User: Which surface does this 86-residue minibinder cover on its target, a MarR family winged helix-turn-helix transcriptional regulator from Nonomuraea?

Target: MSSDIPGFELPLRLLLGFRVLIDELHAELGRQGHPDMRPMHGFVMQAIGRGSTTAVDLGRTLGVSKQAAGKTIDVLERIGYVERTVDPHDTRRKIVRLTPHGVDALVRSGRIFETLRERWVGELGEERVQALVTDLRKVTPPDLFRLDTPGWFGTL

Starting binder: DEAEAAELELERQYLTFEAPAIIAIMPAVYRASPDSRKEEIRETYERSSAKAAKYMEAEEPLTAEEVEEFREVVNEMLRILVRFAQ

Predicted structure:
Amino acid sequence: MSSDIPGFELPLRLLLGFRVLIDELHAELGRQGHPDMRPMHGFVMQAIGRGSTTAVDLGRTLGVSKQAAGKTIDVLERIGYVERTVDPHDTRRKIVRLTPHGVDALVRSGRIFETLRERWVGELGEERVQALVTDLRKVTPPDLFRLDTPGWFGTL
Amino acid sequence: DEAEAAELELERQYLTFEAPAIIAIMPAVYRASPDSRKEEIRETYERSSAKAAKYMEAEEPLTAEEVEEFREVVNEMLRILVRFAQ
């Protein structure tokens, strides 16, 4: 079609599309009371919300050392997104969980992505946006990411 | 402090996630660009990809200045991609 799109344009357009969505998310999160939220904070907080509740578990999930995960937890705790609490099943142990502020950031992130999707629907049409997402799902099987990317995007 | 070091390491990891795709695309953009832009693109690619690779492969934690330089060289290459995509 149209003398074919050069192969390199596909990753170029995916990169730019990703960057536009992430930049707009964080600009809007800042307006909604989360000015210190950064992309990597969201990834770590998602892992914590899904059950990576210790530095060891988080390190495994993110592909970093226990010590690095612990420092990341310290940062998130300092800015109010997570807290360490006593494990109710083993009082000698502490677990990490999201604070209400952290949950609020993730909930707002989801709503903002819906708004961004709707803006793209306004530009491209519902069927085109839906096809874009479903086609990308077909070509991005979960196994691929554990081999080529940081653990942030692996089989979470 | 240790909290600052963790934040710098997270930023390095994000740049490390982004940089390989940018670096991989640059040669094709160079080949598809007008001759009048090729020298700029080549010079940027050679300089900035080498510095990015150094920081991606670093075994020691990066300083704040090094993270800033890493961000700058990634952004230099990204600006070329953005201009080409216009």

Model: It covers a mostly helical surface, running from the target's nonpolar F8, L12 and L15, past F18 and M40, to K71 and T72. The binder's first helix makes most of the contacts, helped by its third. All structures and binding effects here are computed, and none of these binders has been made or measured.

User: What does P20→R do?

Model: It is predicted to improve binding. The binder's P20, in the first helix, has no stable target contact, whereas arginine grazes target F153. Binder Y14 and A21 gain packing against target F18 and L15, respectively, and binder N75 gains a hydrogen bond to target R19. Meanwhile, binder I22 leaves target L15, and binder F84 leaves target F8 and L12. Proline distorts helices, so removing it may let the interface settle differently. This mutant becomes the parent sequence, on which further mutations are made.

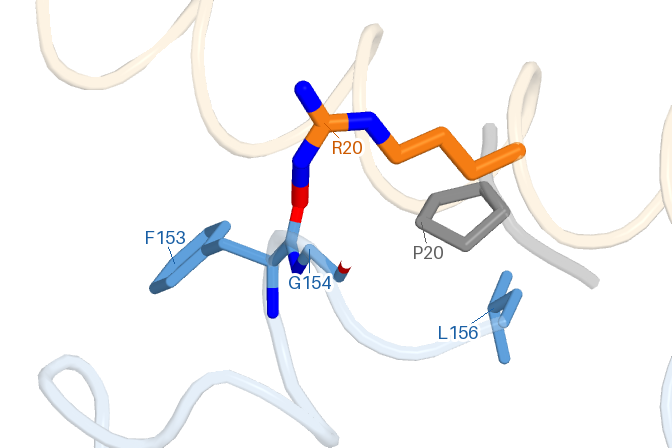
P20→R is shown near target F153, G154 and L156, with the old side chain gray, the new one orange and target residues blue. Each close-up shows one of several predicted models, with close polar atoms joined by dashes; the description keeps to bonds found in a majority of the models.

User: What about E7→Y?

Model: The predicted effect is negative, so the parent sequence stays. Its E7, in the first helix, rests against target V75. Tyrosine keeps that contact and adds target H41, while binder E11 gains packing against target R38. Despite the added contacts, a bulky neutral ring may suit this partly basic patch less well than an acid.

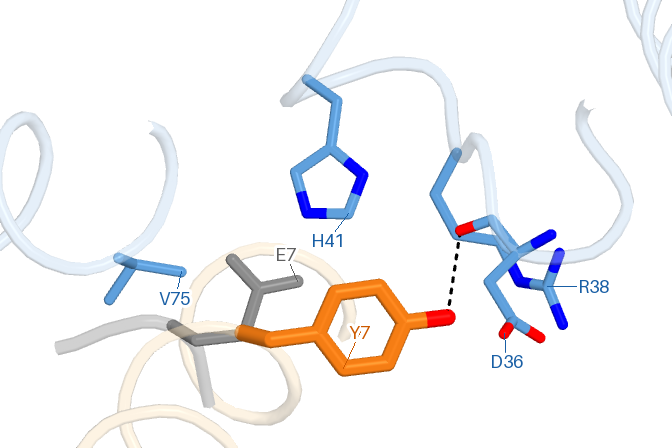
E7→Y is shown with target D36, R38, H41 and V75.

User: And S48→G?

Model: Predicted binding is essentially unchanged, and the mutation is not kept. Neither residue makes a lasting target contact from this site in the binder's second helix, although binder A85 picks up target F8.

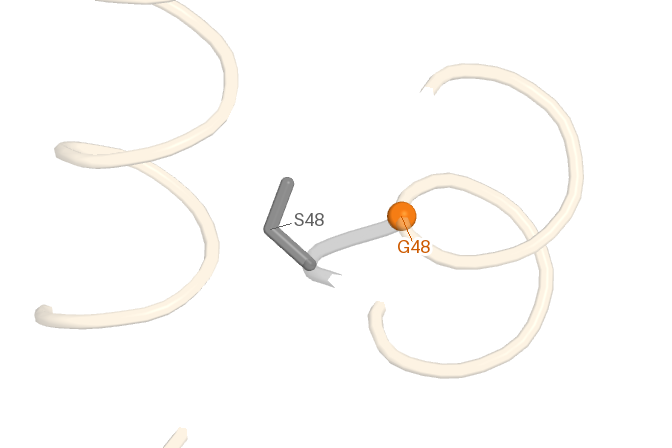
S48→G is shown with no target residue close enough to draw.

User: How does N75→D fare?

Model: The predicted effect is neutral. In the binder's third helix, a hydrogen bond to target R19 becomes a salt bridge. The cost of stripping water from the new charge may offset the attraction. The parent sequence keeps asparagine.

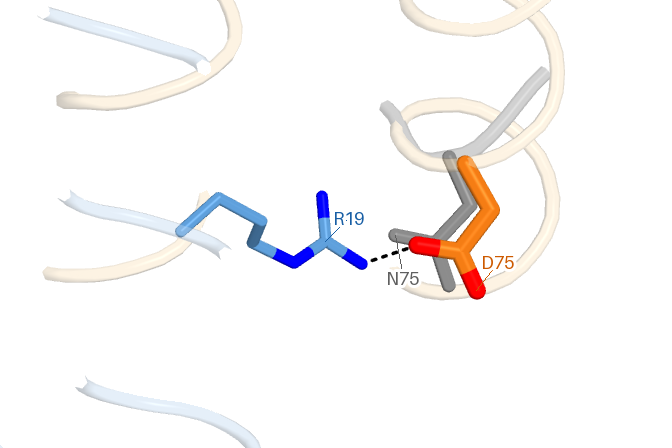
N75→D appears beside target R19.

User: What happens with E2→R?

Model: It is predicted to impair binding and is dropped. The glutamate, early in the binder's first helix, has no steady partner, while arginine brushes target K71. Bringing two positive charges together is a plausible cause.

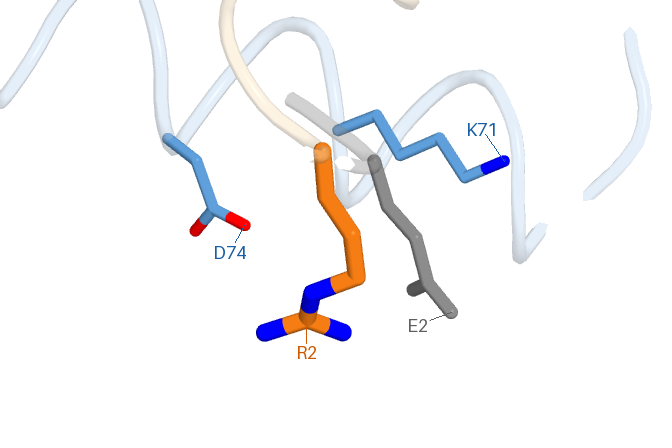
E2→R is shown with target K71 and D74.

User: And I25→Y?

Model: This mutation is predicted to destabilize the complex severely. The binder's I25, in the first helix, nestles against target P11 and L12. The mutant cannot be placed reliably on the target, so its contacts are unknown. Tyrosine may simply be too large for this nonpolar spot, and isoleucine stays.

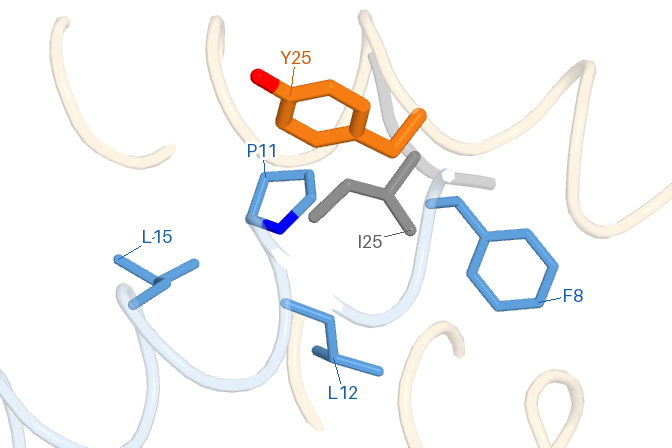
I25→Y is shown with target F8, P11, L12 and L15.

User: What about E4→D/A28→L?

Model: Together they have a negative predicted effect, and neither is kept. In the binder's first helix, position 4 goes from glancing contact with target R78 to a salt bridge, while position 28 lies against target F8 before and after. Leucine might crowd that ring, but the two mutations' effects cannot be separated.

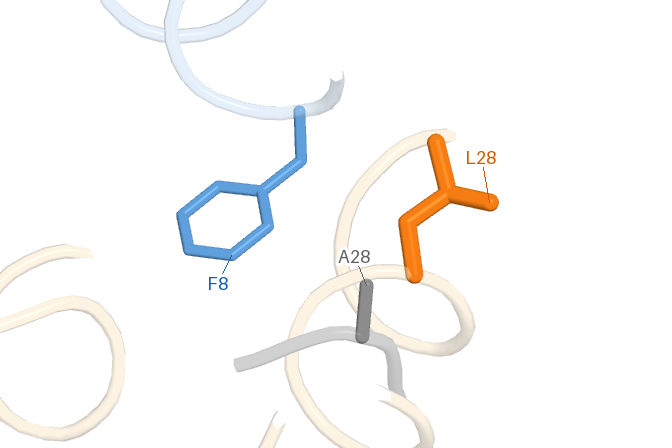
A28→L appears beside target F8.

User: And E4→I/L10→I?

Model: This pair is predicted to impair binding, leaving the parent sequence as it is. Binder position 4 still only skims target R78, but loses its complementary charge. Position 10, further along the same helix, retains target M40 and T72, while binder Y14 loses target M40. The lost charge, the altered shape or both could be responsible.

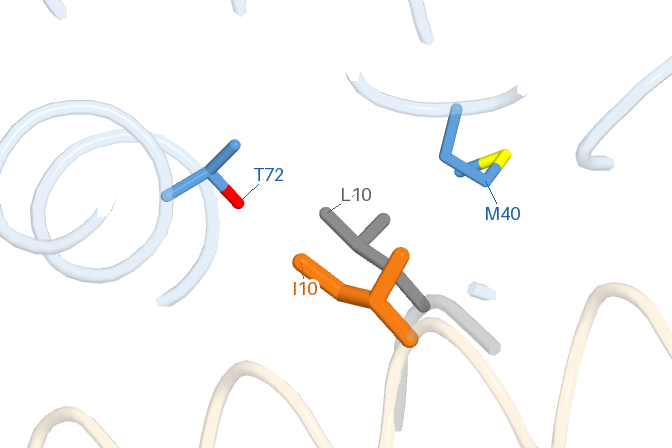
L10→I is shown with target M40 and T72.

User: What does A3→L do?

Model: It is predicted to stabilize the complex. Alanine, near the start of the binder's first helix, touches target R78, and leucine reaches target D74 as well. Binder Y14 also gains target F43. The longer side chain probably covers more of the carbon-rich stems of the two charged residues. This mutant is the new parent sequence.

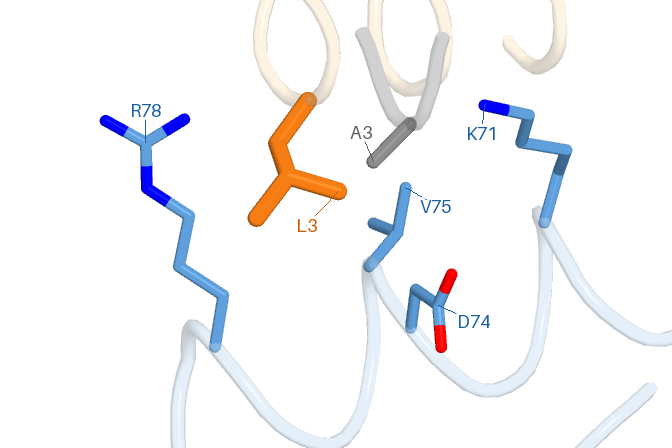
A3→L is shown with target K71, D74, V75 and R78.

User: How about A32→E?

Model: The predicted effect is positive, and the mutation joins the parent sequence. At the far end of the binder's first helix, both residues lean on target F8. Glutamate's longer chain may cover more of the ring, though the unchanged partner leaves the reason uncertain.

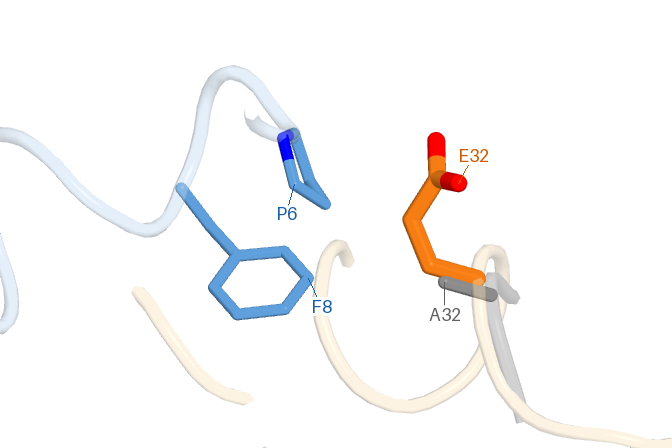
A32→E appears with target P6 and F8.

User: And E7→D/E32→K?

Model: The pair is predicted to improve binding. Binder D7 keeps the contact with target V75 and adds a hydrogen bond to target H41. Binder K32 lies against target F8 as glutamate does, and binder L10 loses a contact with target V75. The shorter acid may be better placed for hydrogen bonding, but neither mutation can be credited alone. Both enter the parent sequence.

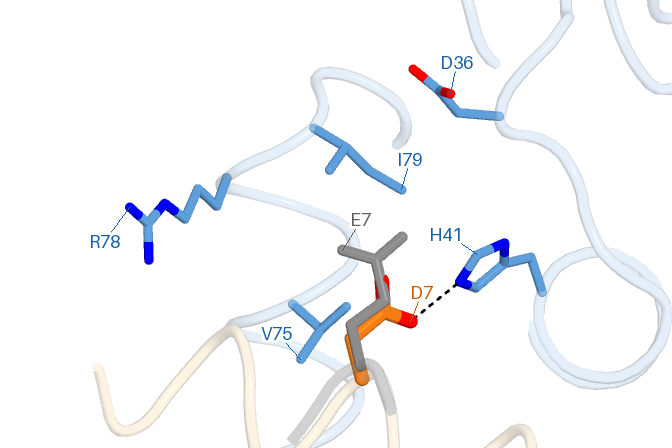
E7→D is shown with target D36, H41, V75, R78 and I79.

User: What happens with D7→Y?

Model: The predicted effect is strongly negative, so aspartate stays. Tyrosine touches target H41 and V75 but gives up the hydrogen bond, and binder Y14 loses target F43. Tyrosine fares worse than either acid here, suggesting that negative charge or modest size matters.

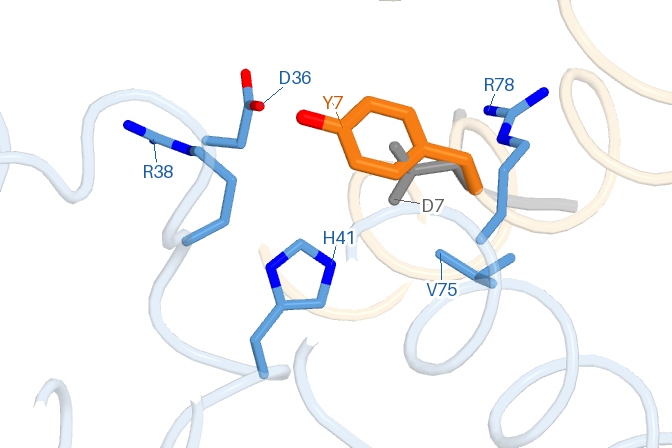
D7→Y is shown with target D36, R38, H41, V75 and R78.

User: What about A28→V?

Model: It is predicted to destabilize the complex and is set aside. Valine meets target F8 just as alanine does. Its branched side chain may crowd the ring or suit the helix less well. Crowding would also fit the double mutant carrying leucine here.

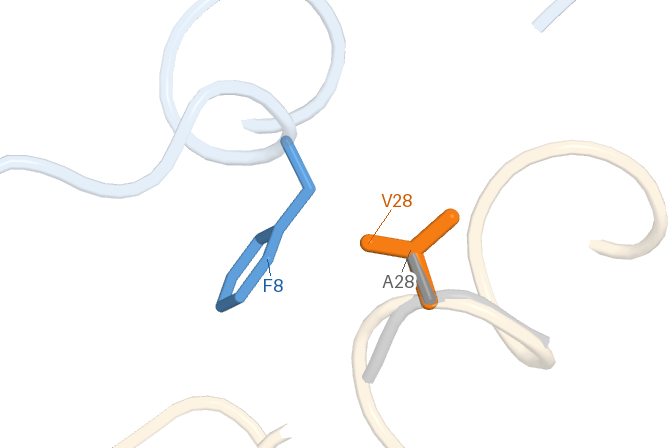
A28→V appears beside target F8.

User: How does A6→V fare?

Model: Predicted binding stays about level. Valine turns light contacts with target K71 and V75 into fuller packing, but further along the binder's first helix, F17 loses target F18. The gain and loss may cancel, and the parent sequence keeps alanine.

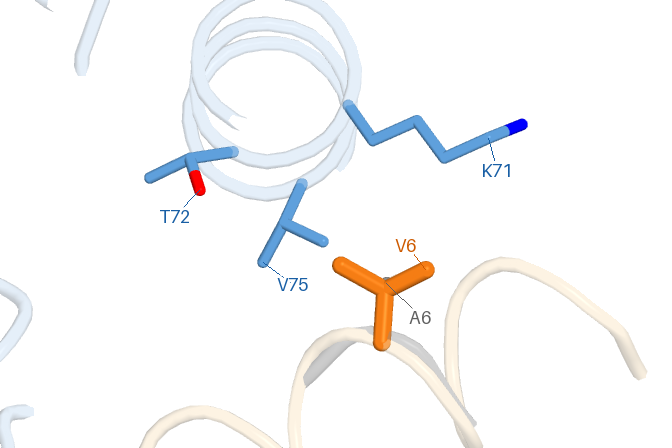
A6→V is shown with target K71, T72 and V75.

User: And L10→I alone?

Model: It is predicted to impair binding, so leucine remains. Both isomers sit against target M40 and T72, but with isoleucine, binder F17 loses target F18. In both mutants carrying this mutation, a nearby binder aromatic loses a contact, suggesting that branching close to the backbone disturbs how the helix sits.

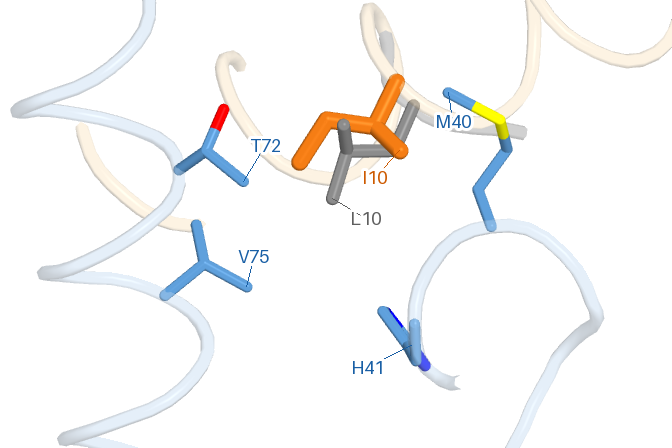
L10→I is shown with target M40, H41, T72 and V75.

User: What does D1→Y do?

Model: It is predicted to destabilize the complex greatly and is not kept. The binder's D1, just ahead of the first helix, forms a salt bridge with target R78, which tyrosine hardly reaches. Losing that charge pair is the likely cause.

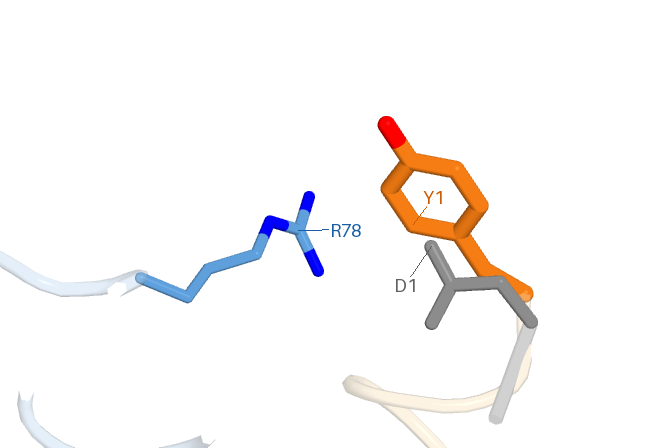
D1→Y appears beside target R78.

User: Which design comes out best overall?

Model: The one carrying A3→L/E7→D/P20→R/A32→K. Its predicted binding is far better than the starting binder's, and its interface is modelled with confidence.

Final binder: DELEAADLELERQYLTFEARAIIAIMPAVYRKSPDSRKEEIRETYERSSAKAAKYMEAEEPLTAEEVEEFREVVNEMLRILVRFAQ

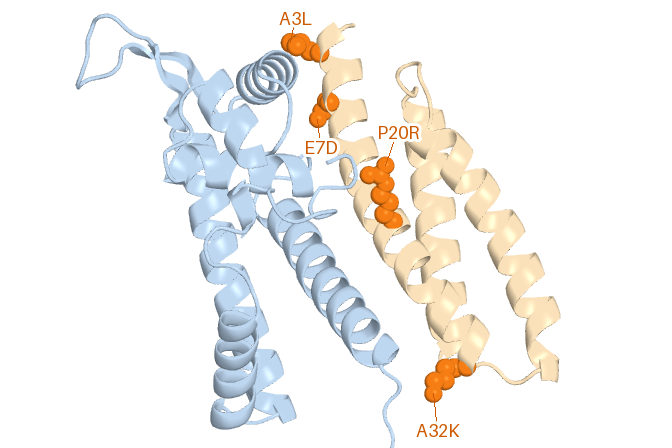
The whole complex is shown with the target pale blue, the binder pale orange and side chains that differ from the start as orange spheres.

User: What does this target want from a binder?

Model: The predictions favor a long helix with a nonpolar face and well-placed polar partners. At one end, they favor binder D1 pairing with target R78, leucine at binder position 3 against target D74 and R78, and an acid at binder position 7 beside target H41.

In the middle, binder L10 meets target M40 and T72, while the binder's aromatic Y14 and F17 together cover target F18, P39, M40, F43 and F153. Binder E18 and N75 engage target R19. Arginine is preferred to proline at binder position 20, and in the final model it hydrogen-bonds to the backbone of target G154.

At the other end, binder A21 and I25 meet target L15 and P11, and the third helix's L78, L81 and V82 cover target L12 and L16. Around target F8 sit binder V29 and A85, with alanine favored at binder position 28 and a long side chain, apparently of either charge, at 32.

The predictions argue against tyrosine at binder positions 1, 7 and 25, arginine at 2, isoleucine at 10 and extra bulk at 28. An added contact does not by itself mean better predicted binding, so judge each mutation by its fit and by what happens to neighboring contacts.